User: The target is a bacterial HTH cro/C1-type domain-containing protein.

Target sequence: MDILKTIRNEINKSGQSRYRIAKDTGIDQGQIHRIMEKNQSLYCETAEKLLEYFGYEITKKGSTHGKRGTKKG

Starting antibody Fv, numbered sequentially along each chain: VH: QVQLQESGAELMKPGASVKLSCKTSGYTYSGGTMEWLKQRPGHGLEWVGEILFTLGNTKYNEKFKGRATFTADTSSNMAYMQLSSLTTEDSAIYYCARLPFKGPIALAYWGQGTSVTVSS VL: DIVMTQSPSSLSVSAGEKVTLSCKSSQSFYDSDYKKDILAWYQQKPGQAPKLLIYGASTRHSGVPDRFTGSGSGTDFTLTISSVQAEDLAVYYCQNSGMNTSTFGAGTKLELK

Computed backbone of the complex, before any changes:
């Protein structure tokens, strides 16, 4: 599992500008720029926010969640 | 077609609270932002604030902070604005307008407006 | 605080005339990925909700007639109506969005003689 790669891929395919992502999430636009242009790592809290923004949640393999396990649109 | 349907007109007394609703239909994804705007008779548009459907993040115009509260139900595409401690200055038409999950920052979809009248 | 200044506050023109509405912002907001200023224009006809005309300062929203043209950049923006029609009677608002606020101008009321 590569959290940074997943986040970078979601930002690219979303068609969202970095300005819009920063406005929506509260994450500094300069940090989003460095994530995309410099492959910079991020704090767990920032990664969680970006994953949730793109509709991800964490599930344990083999667990039956019953509620959610797909990204939100 | 995407449509925003707002709740009906409200006649209120000073000091009360009102809760307005806005439903999006014709839109299969629940992402994006609901914006709330106030327009007093003969006045321009004033931004009250917004709520992001995905994260529930809220932003408020400082003039309404502490009195306005936004909530949303992403599964039903419903957004709500509660405004407390009403005064006659709160008498206005309140619009909801939606910023889609992706695309340029522009309010392409608007509700029809909810009239709130506050009188003693 | 962001201040959006629209001028004139109102004007009265004959059908077929060209009009130019001004919007000045105290701050500039730019989306470098879209290469567009974050500036929109709205039309509000009497008794109706506002309707999006222009976004990104110069991009016409779907269904908006060609006579409406947005231009300008930075802090100075213009909405031009090349030949005013009777149905263009409305108040016109500009709007920008910062990271934590959205601000509308006070509007320009267009009346027909």
């Amino acid at each position: 599992m590569d959290i940074l790669k997943t986040i970078r891929n979601e930002i690219n395919k979303s068609g969202q500008s970095r300005y819009r992502i920063a406005k929506d999430t509260g994450i500094d636009q300069g940090q989003i720029h460095r994530i995309m242009e410099k492959n910079q790592s991020l704090y767990c809290e920032t990664a969680e926010k970006l994953l949730e923004y793109f509709g991800y949640e964490i599930t344990k393999k083999g667990s039956t969640h019953g509620k959610r396990g797909t990204k939100k649109g | 077609q995407v449509q925003l349907q707002e709740s009906g007109a409200e006649l209120m007394k000073p000091g009360a609270s009102v809760k307005l609703s806005c439903k999006t239909s014709g839109y299969t994804y629940s992402g994006g932002t609901m914006e709330w705007l106030k327009q007093r008779p003969g006045h321009g548009l004033e931004w009250v604030g917004e709520i992001l459907f995905t994260l529930g993040n809220t932003k408020y115009n400082e003039k309404f902070k502490g009195r306005a509260t936004f909530t949303a139900d992403t599964s039903s595409n419903m957004a709500y604005m509660q405004l407390s401690s009403l005064t006659t200055e709160d008498s206005a038409i309140y619009y909801c307008a939606r910023l889609p999950f992706k695309g340029p920052i522009a309010l392409a979809y608007w509700g029809q407006g909810t009239s709130v009248t506050v009188s003693s | 605080d962001i201040v959006m200044t629209q001028s004139p506050s109102s004007l009265s023109v004959s059908a077929g005339e060209k009009v130019t509405l001004s919007c000045k912002s105290s701050q500039s907001f730019y989306d470098s990925d879209y290469k567009k200023d974050i500036l929109a224009w709205y039309q509000q006809k009497p008794g109706q909700a506002p309707k999006l005309l222009i976004y990104g300062a110069s991009t016409r929203h779907s269904g908006v007639p060609d006579r409406f043209t947005g231009s300008g950049s930075g802090t100075d923006f213009t909405l031009t109506i090349s030949s005013v029609q009777a149905e263009d009677l409305a108040v016109y608002y500009c709007q920008n969005s910062g990271m934590n606020t959205s601000t509308f101008g006070a509007g320009t009321k267009l009346e027909l003689k």

Reply: All structures and binding outcomes here are computed predictions, not measurements.

User: Is heavy-chain leucine 99 to phenylalanine, with light-chain aspartate 33 to glutamine, an upgrade?

Reply: Leu99 rests against target Arg20, while Asp33 contacts target Ser17 and salt-bridges target Arg18. The prediction is a large downgrade. No reliable pose emerges, perhaps reflecting added bulk and a lost charge pair.

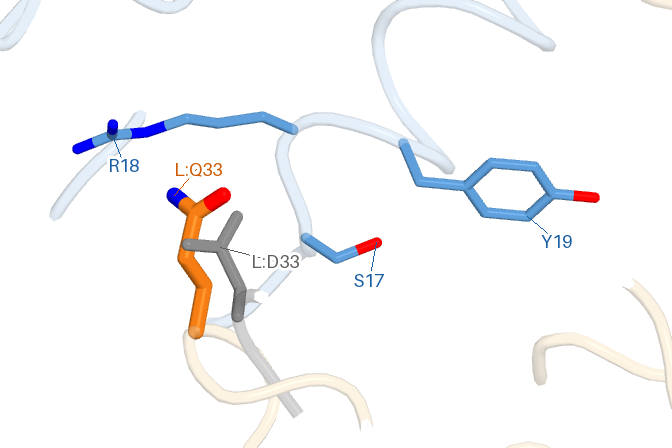
Light-chain aspartate 33 to glutamine near target Ser17 and Arg18, with the old side chain gray, the new orange and target residues blue. In every panel, a dashed line is a polar contact in that particular model; the text counts only contacts that most of the models share.

User: After heavy-chain leucine 99 to proline, lysine 102 to arginine and isoleucine 105 to glycine, does the antibody bind more or less avidly?

Reply: Leu99 touches target Arg20, Lys102 target Gln16, and Ile105 target Tyr19, Arg20 and Lys23. More avidly, by prediction, so this becomes the template, the design that further variants build on. Pro99 still meets target Arg20, which Gly105 only grazes. Arg102 and heavy-chain Gly103 hydrogen-bond to the target backbone at Ser14 and Gly15, respectively. Together, the replacements may seat this loop, CDR-H3, better.

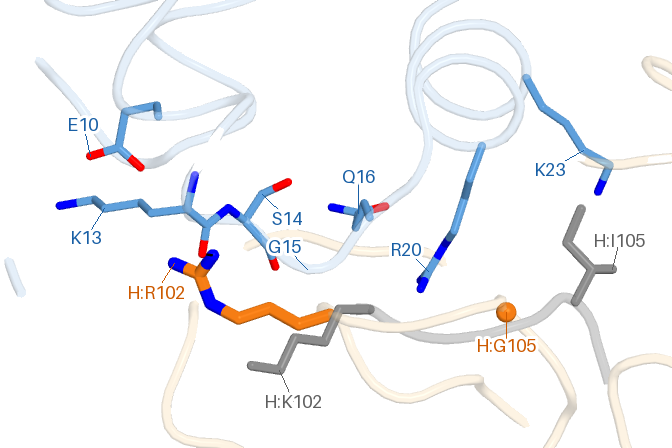
Heavy-chain lysine 102 to arginine and isoleucine 105 to glycine, with target Ser14, Gln16 and Arg20.

User: In which direction do heavy-chain threonine 54 to serine and light-chain tyrosine 34 to aspartate push binding?

Reply: Thr54 touches target Glu52, and Tyr34 hydrogen-bonds along the target backbone from Gly15 to Ser17. Predicted binding stays put, as does the template. Ser54 keeps its contact while Asp34 merely brushes target Ser17, suggesting the tyrosine is dispensable.

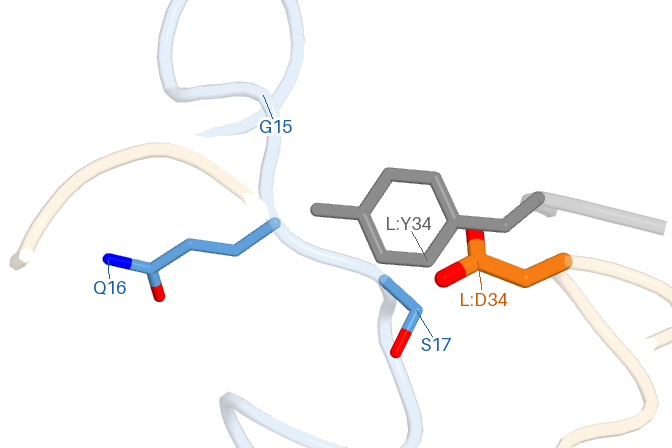
Light-chain tyrosine 34 to aspartate beside target Gly15, Gln16 and Ser17.

User: Will those two replacements plus light-chain threonine 59 to asparagine let the antibody engage more strongly?

Reply: Thr59 has no stable target contact. No, about as strongly as the template in the model, so nothing is kept. Asp34 touches target Ser17, and Asn59 stays off the interface, probably why it matters little.

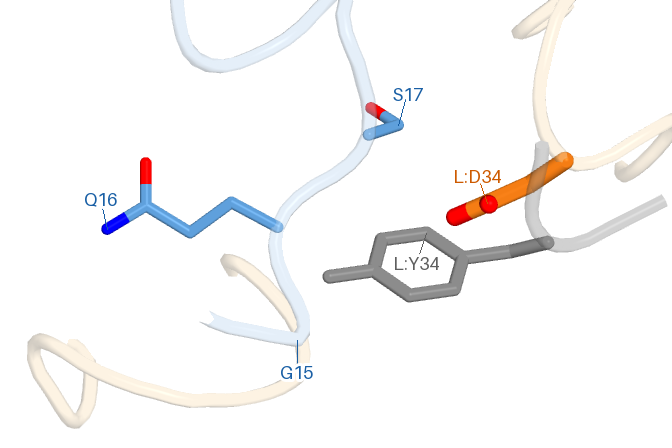
Light-chain tyrosine 34 to aspartate, with target Gly15 through Ser17.

User: Does heavy-chain threonine 54 to serine, with light-chain aspartate 33 to glutamate, push affinity up or down?

Reply: Thr54 meets target Glu52, and Asp33 pairs with target Arg18. Down, the prediction says. Glu33 keeps the aspartate's contacts, but Ser54 loosens and heavy-chain Glu50 loses its salt bridge to target Lys23. Both neutral variants lose that bridge too, so the contacts leave the drop unexplained.

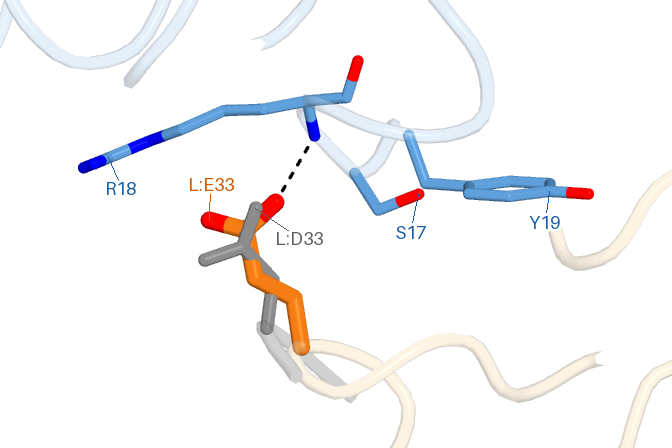
Light-chain aspartate 33 to glutamate beside target Ser17 and Arg18.

User: Is heavy-chain glycine 103 to proline, with light-chain aspartate 31 to serine and lysine 36 to aspartate, an upgrade?

Reply: Gly103's backbone bonds to target Gly15 and Arg20, Asp31 bonds to target Ser17, and Lys36 has no lasting contact. No, a large predicted downgrade, without a dependable pose. Proline restricts the backbone and lacks an amide hydrogen, making it a plausible cause.

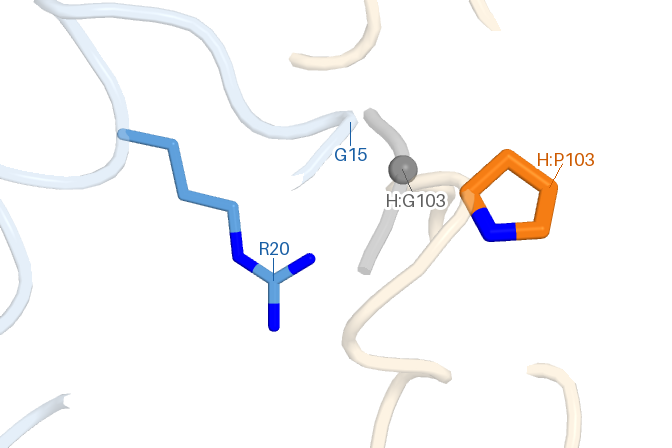
Heavy-chain glycine 103 to proline, overlaid on the template's pose, with target Gly15 and Arg20.

User: After light-chain aspartate 31 to asparagine and tyrosine 34 to aspartate, is binding more or less avid?

Reply: Both original residues contact target Ser17, and Tyr34 also reaches target Gly15 and Gln16. More avid, as modelled, and this becomes the template. Asn31 has no steady partner and Asp34 touches target Ser17. Heavy-chain Gly103 shifts its backbone bond from target Gly15 to Ser14, and heavy-chain Pro104 gains one to target Arg20, so the benefit may be indirect.

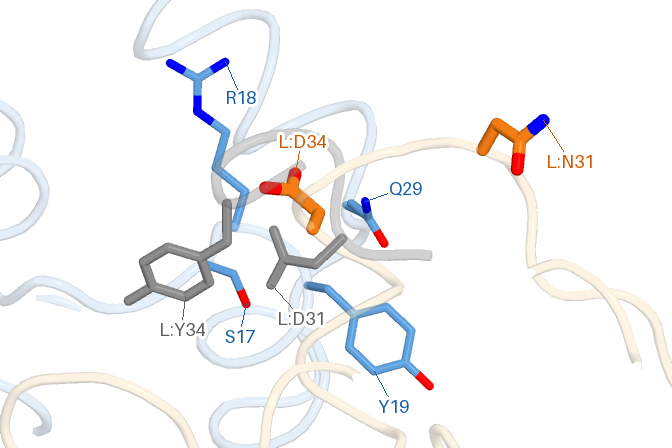
Light-chain aspartate 31 to asparagine and tyrosine 34 to aspartate near target Ser17 and Tyr19, with the old binder overlaid on the new pose.

User: Which way do heavy-chain phenylalanine 101 to aspartate and light-chain aspartate 34 to threonine push binding?

Reply: Phe101 lies against target Tyr53 and Phe54, and Asp34 against target Ser17. Steeply downward, by prediction. The pose shifts, Asp101 loses both aromatic contacts, and Thr34 hardly reaches its partner. A charged carboxylate probably cannot replace a ring on this hydrophobic patch.

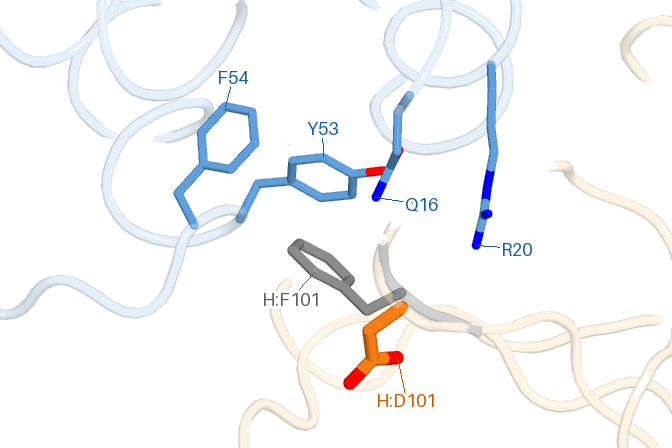
Heavy-chain phenylalanine 101 to aspartate, with target Arg20, Tyr53 and Phe54.

User: Will heavy-chain leucine 52 to phenylalanine and proline 99 to valine, with light-chain aspartate 37 to leucine, strengthen engagement?

Reply: Leu52 contacts target Asp24 and Tyr53, Pro99 meets target Arg20, and Asp37 hydrogen-bonds to target Ser17. No, predicted engagement is far weaker. Phe52 and Val99 keep those partners, but Leu37 loses its own, and heavy-chain Arg102 and Gly103 lose bonds to the target backbone. These missing polar contacts may be responsible.

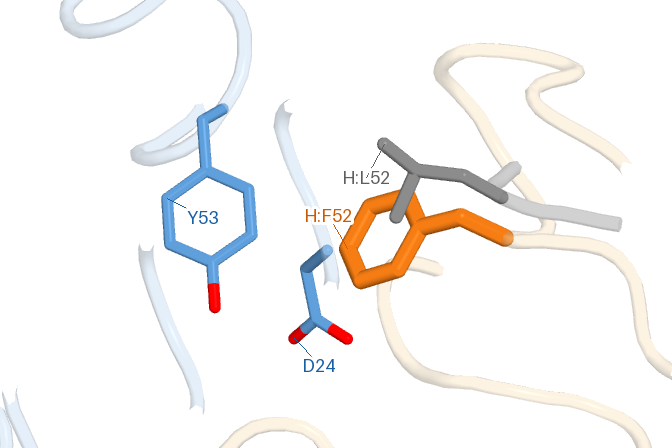
Heavy-chain leucine 52 to phenylalanine beside target Asp24 and Tyr53.

User: Do heavy-chain threonine 54 to valine and glycine 103 to proline move affinity up or down?

Reply: Thr54 touches target Glu52, and Gly103 bonds to target Ser14 and Arg20. Far down, as computed, with no trustworthy pose. A second such result with Pro103 points toward the proline, though neither variant isolates it.

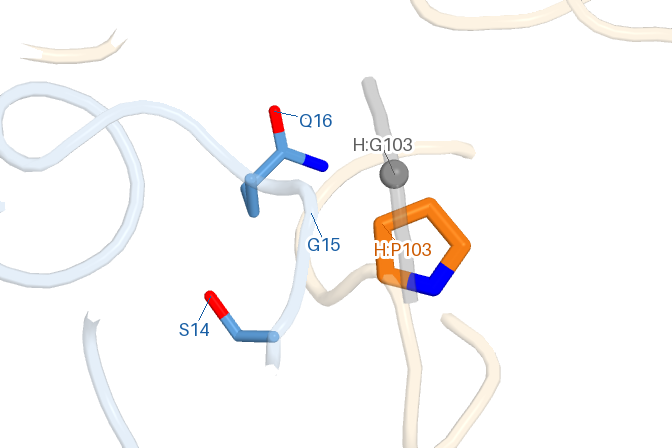
Heavy-chain glycine 103 to proline near target Ser14 through Gln16.

User: Is heavy-chain threonine 54 to serine, with light-chain leucine 39 to tyrosine, an upgrade?

Reply: Thr54 meets target Glu52, while Leu39 has no regular target contact. Yes, a predicted upgrade, and the new template. Ser54 only skims the target and Tyr39 stays off it, but heavy-chain Tyr29 gains contacts with target Glu52 and Tyr53, and heavy-chain Arg102 salt-bridges target Glu10. Since earlier Ser54 variants bring no gain, Tyr39 may help by positioning the loops.

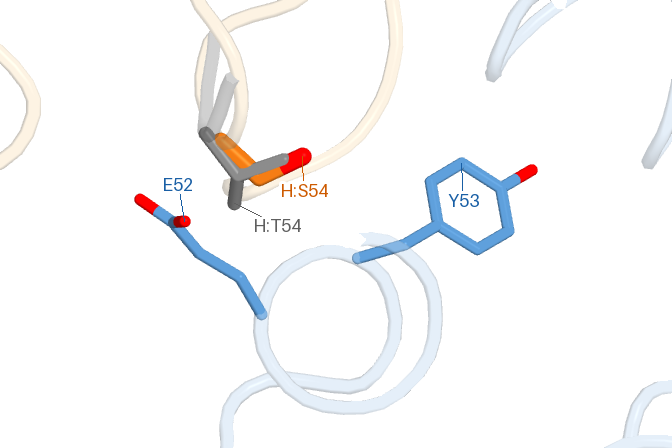
Heavy-chain threonine 54 to serine beside target Glu52 and Tyr53.

User: After heavy-chain proline 99 to tyrosine and proline 104 to leucine, does it bind more or less avidly?

Reply: Both prolines contact target Arg20, Pro104 through its backbone. Much less avidly, the model suggests, and no pose is convincing. The loop may lose its shape or lack room for tyrosine.

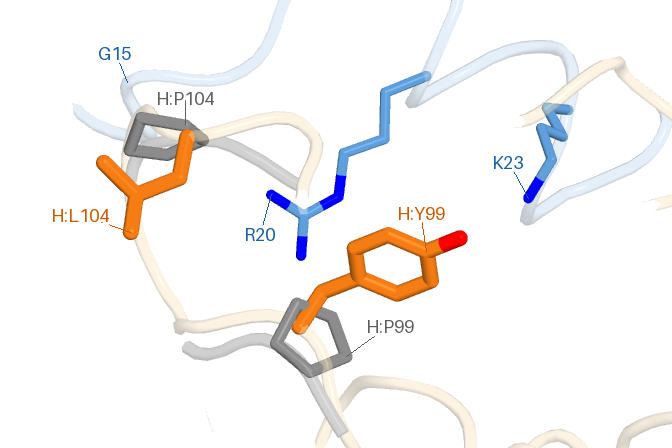
Heavy-chain proline 99 to tyrosine and proline 104 to leucine, overlaid on the template's pose, near target Arg20.

User: Where do heavy-chain arginine 102 to lysine, light-chain serine 97 to arginine and light-chain glycine 98 to aspartate push binding?

Reply: Arg102 pairs with target Glu10, Ser97's backbone bonds to target Tyr19, and Gly98 grazes target Tyr19 and Lys23. Downward, in the prediction. Lys102 loses the salt bridge, Asp98 remains peripheral, and Arg97 sits near the positive target Lys23. Lost attraction and added repulsion may both contribute.

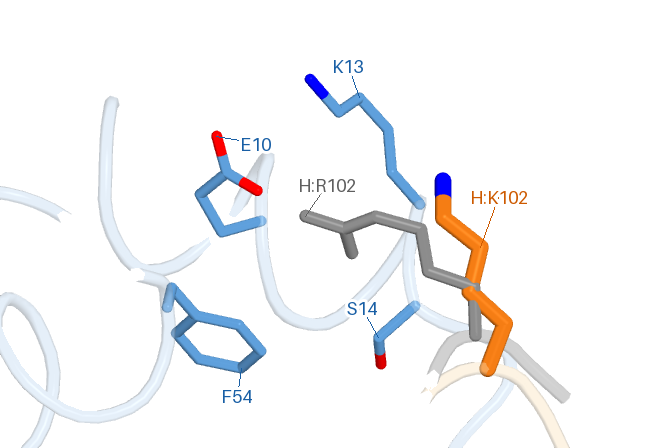
Heavy-chain arginine 102 to lysine, with target Glu10, Lys13 and Ser14.

User: Will heavy-chain asparagine 57 to histidine and arginine 102 to methionine, with light-chain aspartate 33 to asparagine, let it engage more strongly?

Reply: Asn57 bonds to the target backbone at Asp24 and Thr25, Arg102 bridges to target Glu10, and Asp33 now just brushes target Ser17. No, less strongly, as computed. His57 keeps only the Thr25 bond, Met102 rests on target Ser14, and Asn33 has no stable contact. The lost charge pair and hydrogen bond are likely costs.

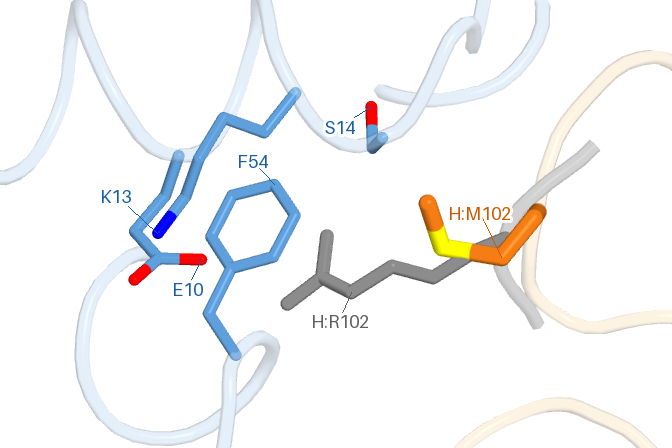
Heavy-chain arginine 102 to methionine, with target Glu10 and Ser14.

User: Do heavy-chain proline 99 to tryptophan and glycine 103 to glutamate send affinity up or down?

Reply: Both original residues contact target Arg20, and Gly103 also bonds to target Ser14. Sharply down, by prediction. No credible pose forms, possibly because the larger side chains crowd a close-fitting loop.

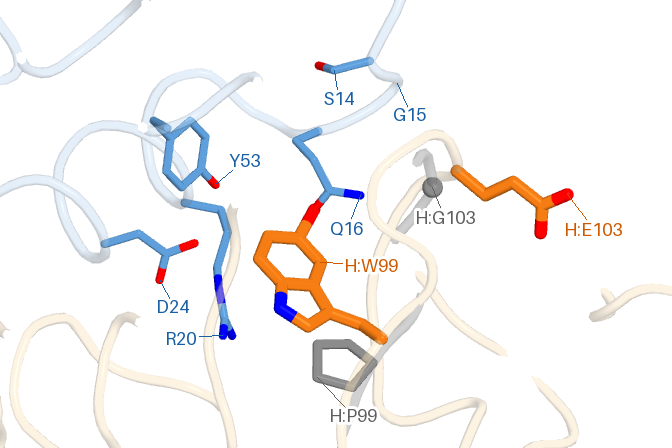
Heavy-chain proline 99 to tryptophan and glycine 103 to glutamate, with target Ser14 and Arg20.

User: Is heavy-chain proline 99 to arginine, with heavy-chain glycine 103 to serine, an upgrade?

Reply: The same contacts with target Ser14 and Arg20 are involved. No, a large downgrade is predicted. The pose moves and Ser103 loses the glycine's bonds. Arg99 bonds to target Gln16 but approaches target Arg20, so repulsion may compound a poor fit.

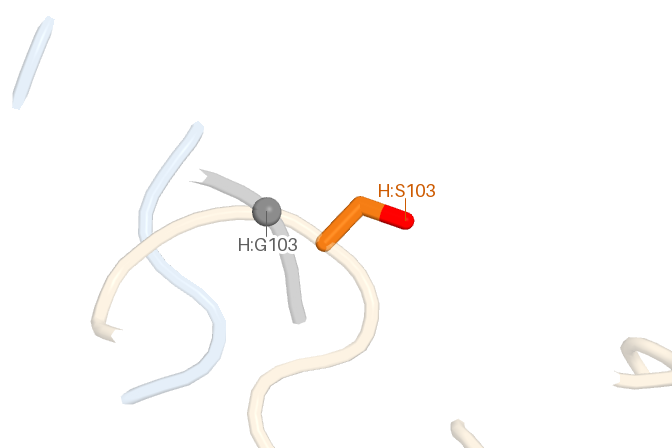
Heavy-chain glycine 103 to serine, with the old binder overlaid on the new pose and no target residue close enough to draw.

User: Which design is best overall?

Reply: The current template, predicted to bind far better than the start. It carries heavy-chain Ser54, Pro99, Arg102 and Gly105, and light-chain Asn31, Asp34 and Tyr39.

Final sequence: VH: QVQLQESGAELMKPGASVKLSCKTSGYTYSGGTMEWLKQRPGHGLEWVGEILFSLGNTKYNEKFKGRATFTADTSSNMAYMQLSSLTTEDSAIYYCARPPFRGPGALAYWGQGTSVTVSS VL: DIVMTQSPSSLSVSAGEKVTLSCKSSQSFYNSDDKKDIYAWYQQKPGQAPKLLIYGASTRHSGVPDRFTGSGSGTDFTLTISSVQAEDLAVYYCQNSGMNTSTFGAGTKLELK

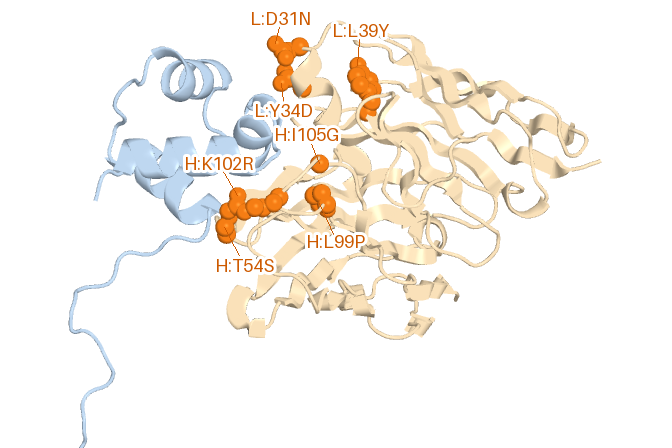
The final complex, with the target pale blue, the binder pale orange and side chains that differ from the start as orange spheres.

User: What does this target want from a binder?

Reply: The predictions favor a close-fitting heavy-chain CDR-H3: compact Pro99 against target Arg20, aromatic Phe101 on target Tyr53 and Phe54, positive Arg102 reaching target Glu10, and Pro100, Gly103 and Pro104 offering backbone bonds to target Arg20.

Around it, heavy-chain Tyr29, Leu52 and Leu55 supply packing near target Glu52 and Tyr53, acidic heavy-chain Glu50 pairs with target Lys23, and polar heavy-chain Asn57 bonds to the target backbone. Light-chain Asp37 hydrogen-bonds to target Ser17, while hydrophobic light-chain Ile38 and Met99 cover target Tyr19.

Because the replacements come in groups, individual preferences remain inferences. Still, the predictions favor avoiding bulky residues at heavy-chain 99, an acid at heavy-chain 101, loss of heavy-chain Gly103, and added positive charge beside target Arg20 or Lys23.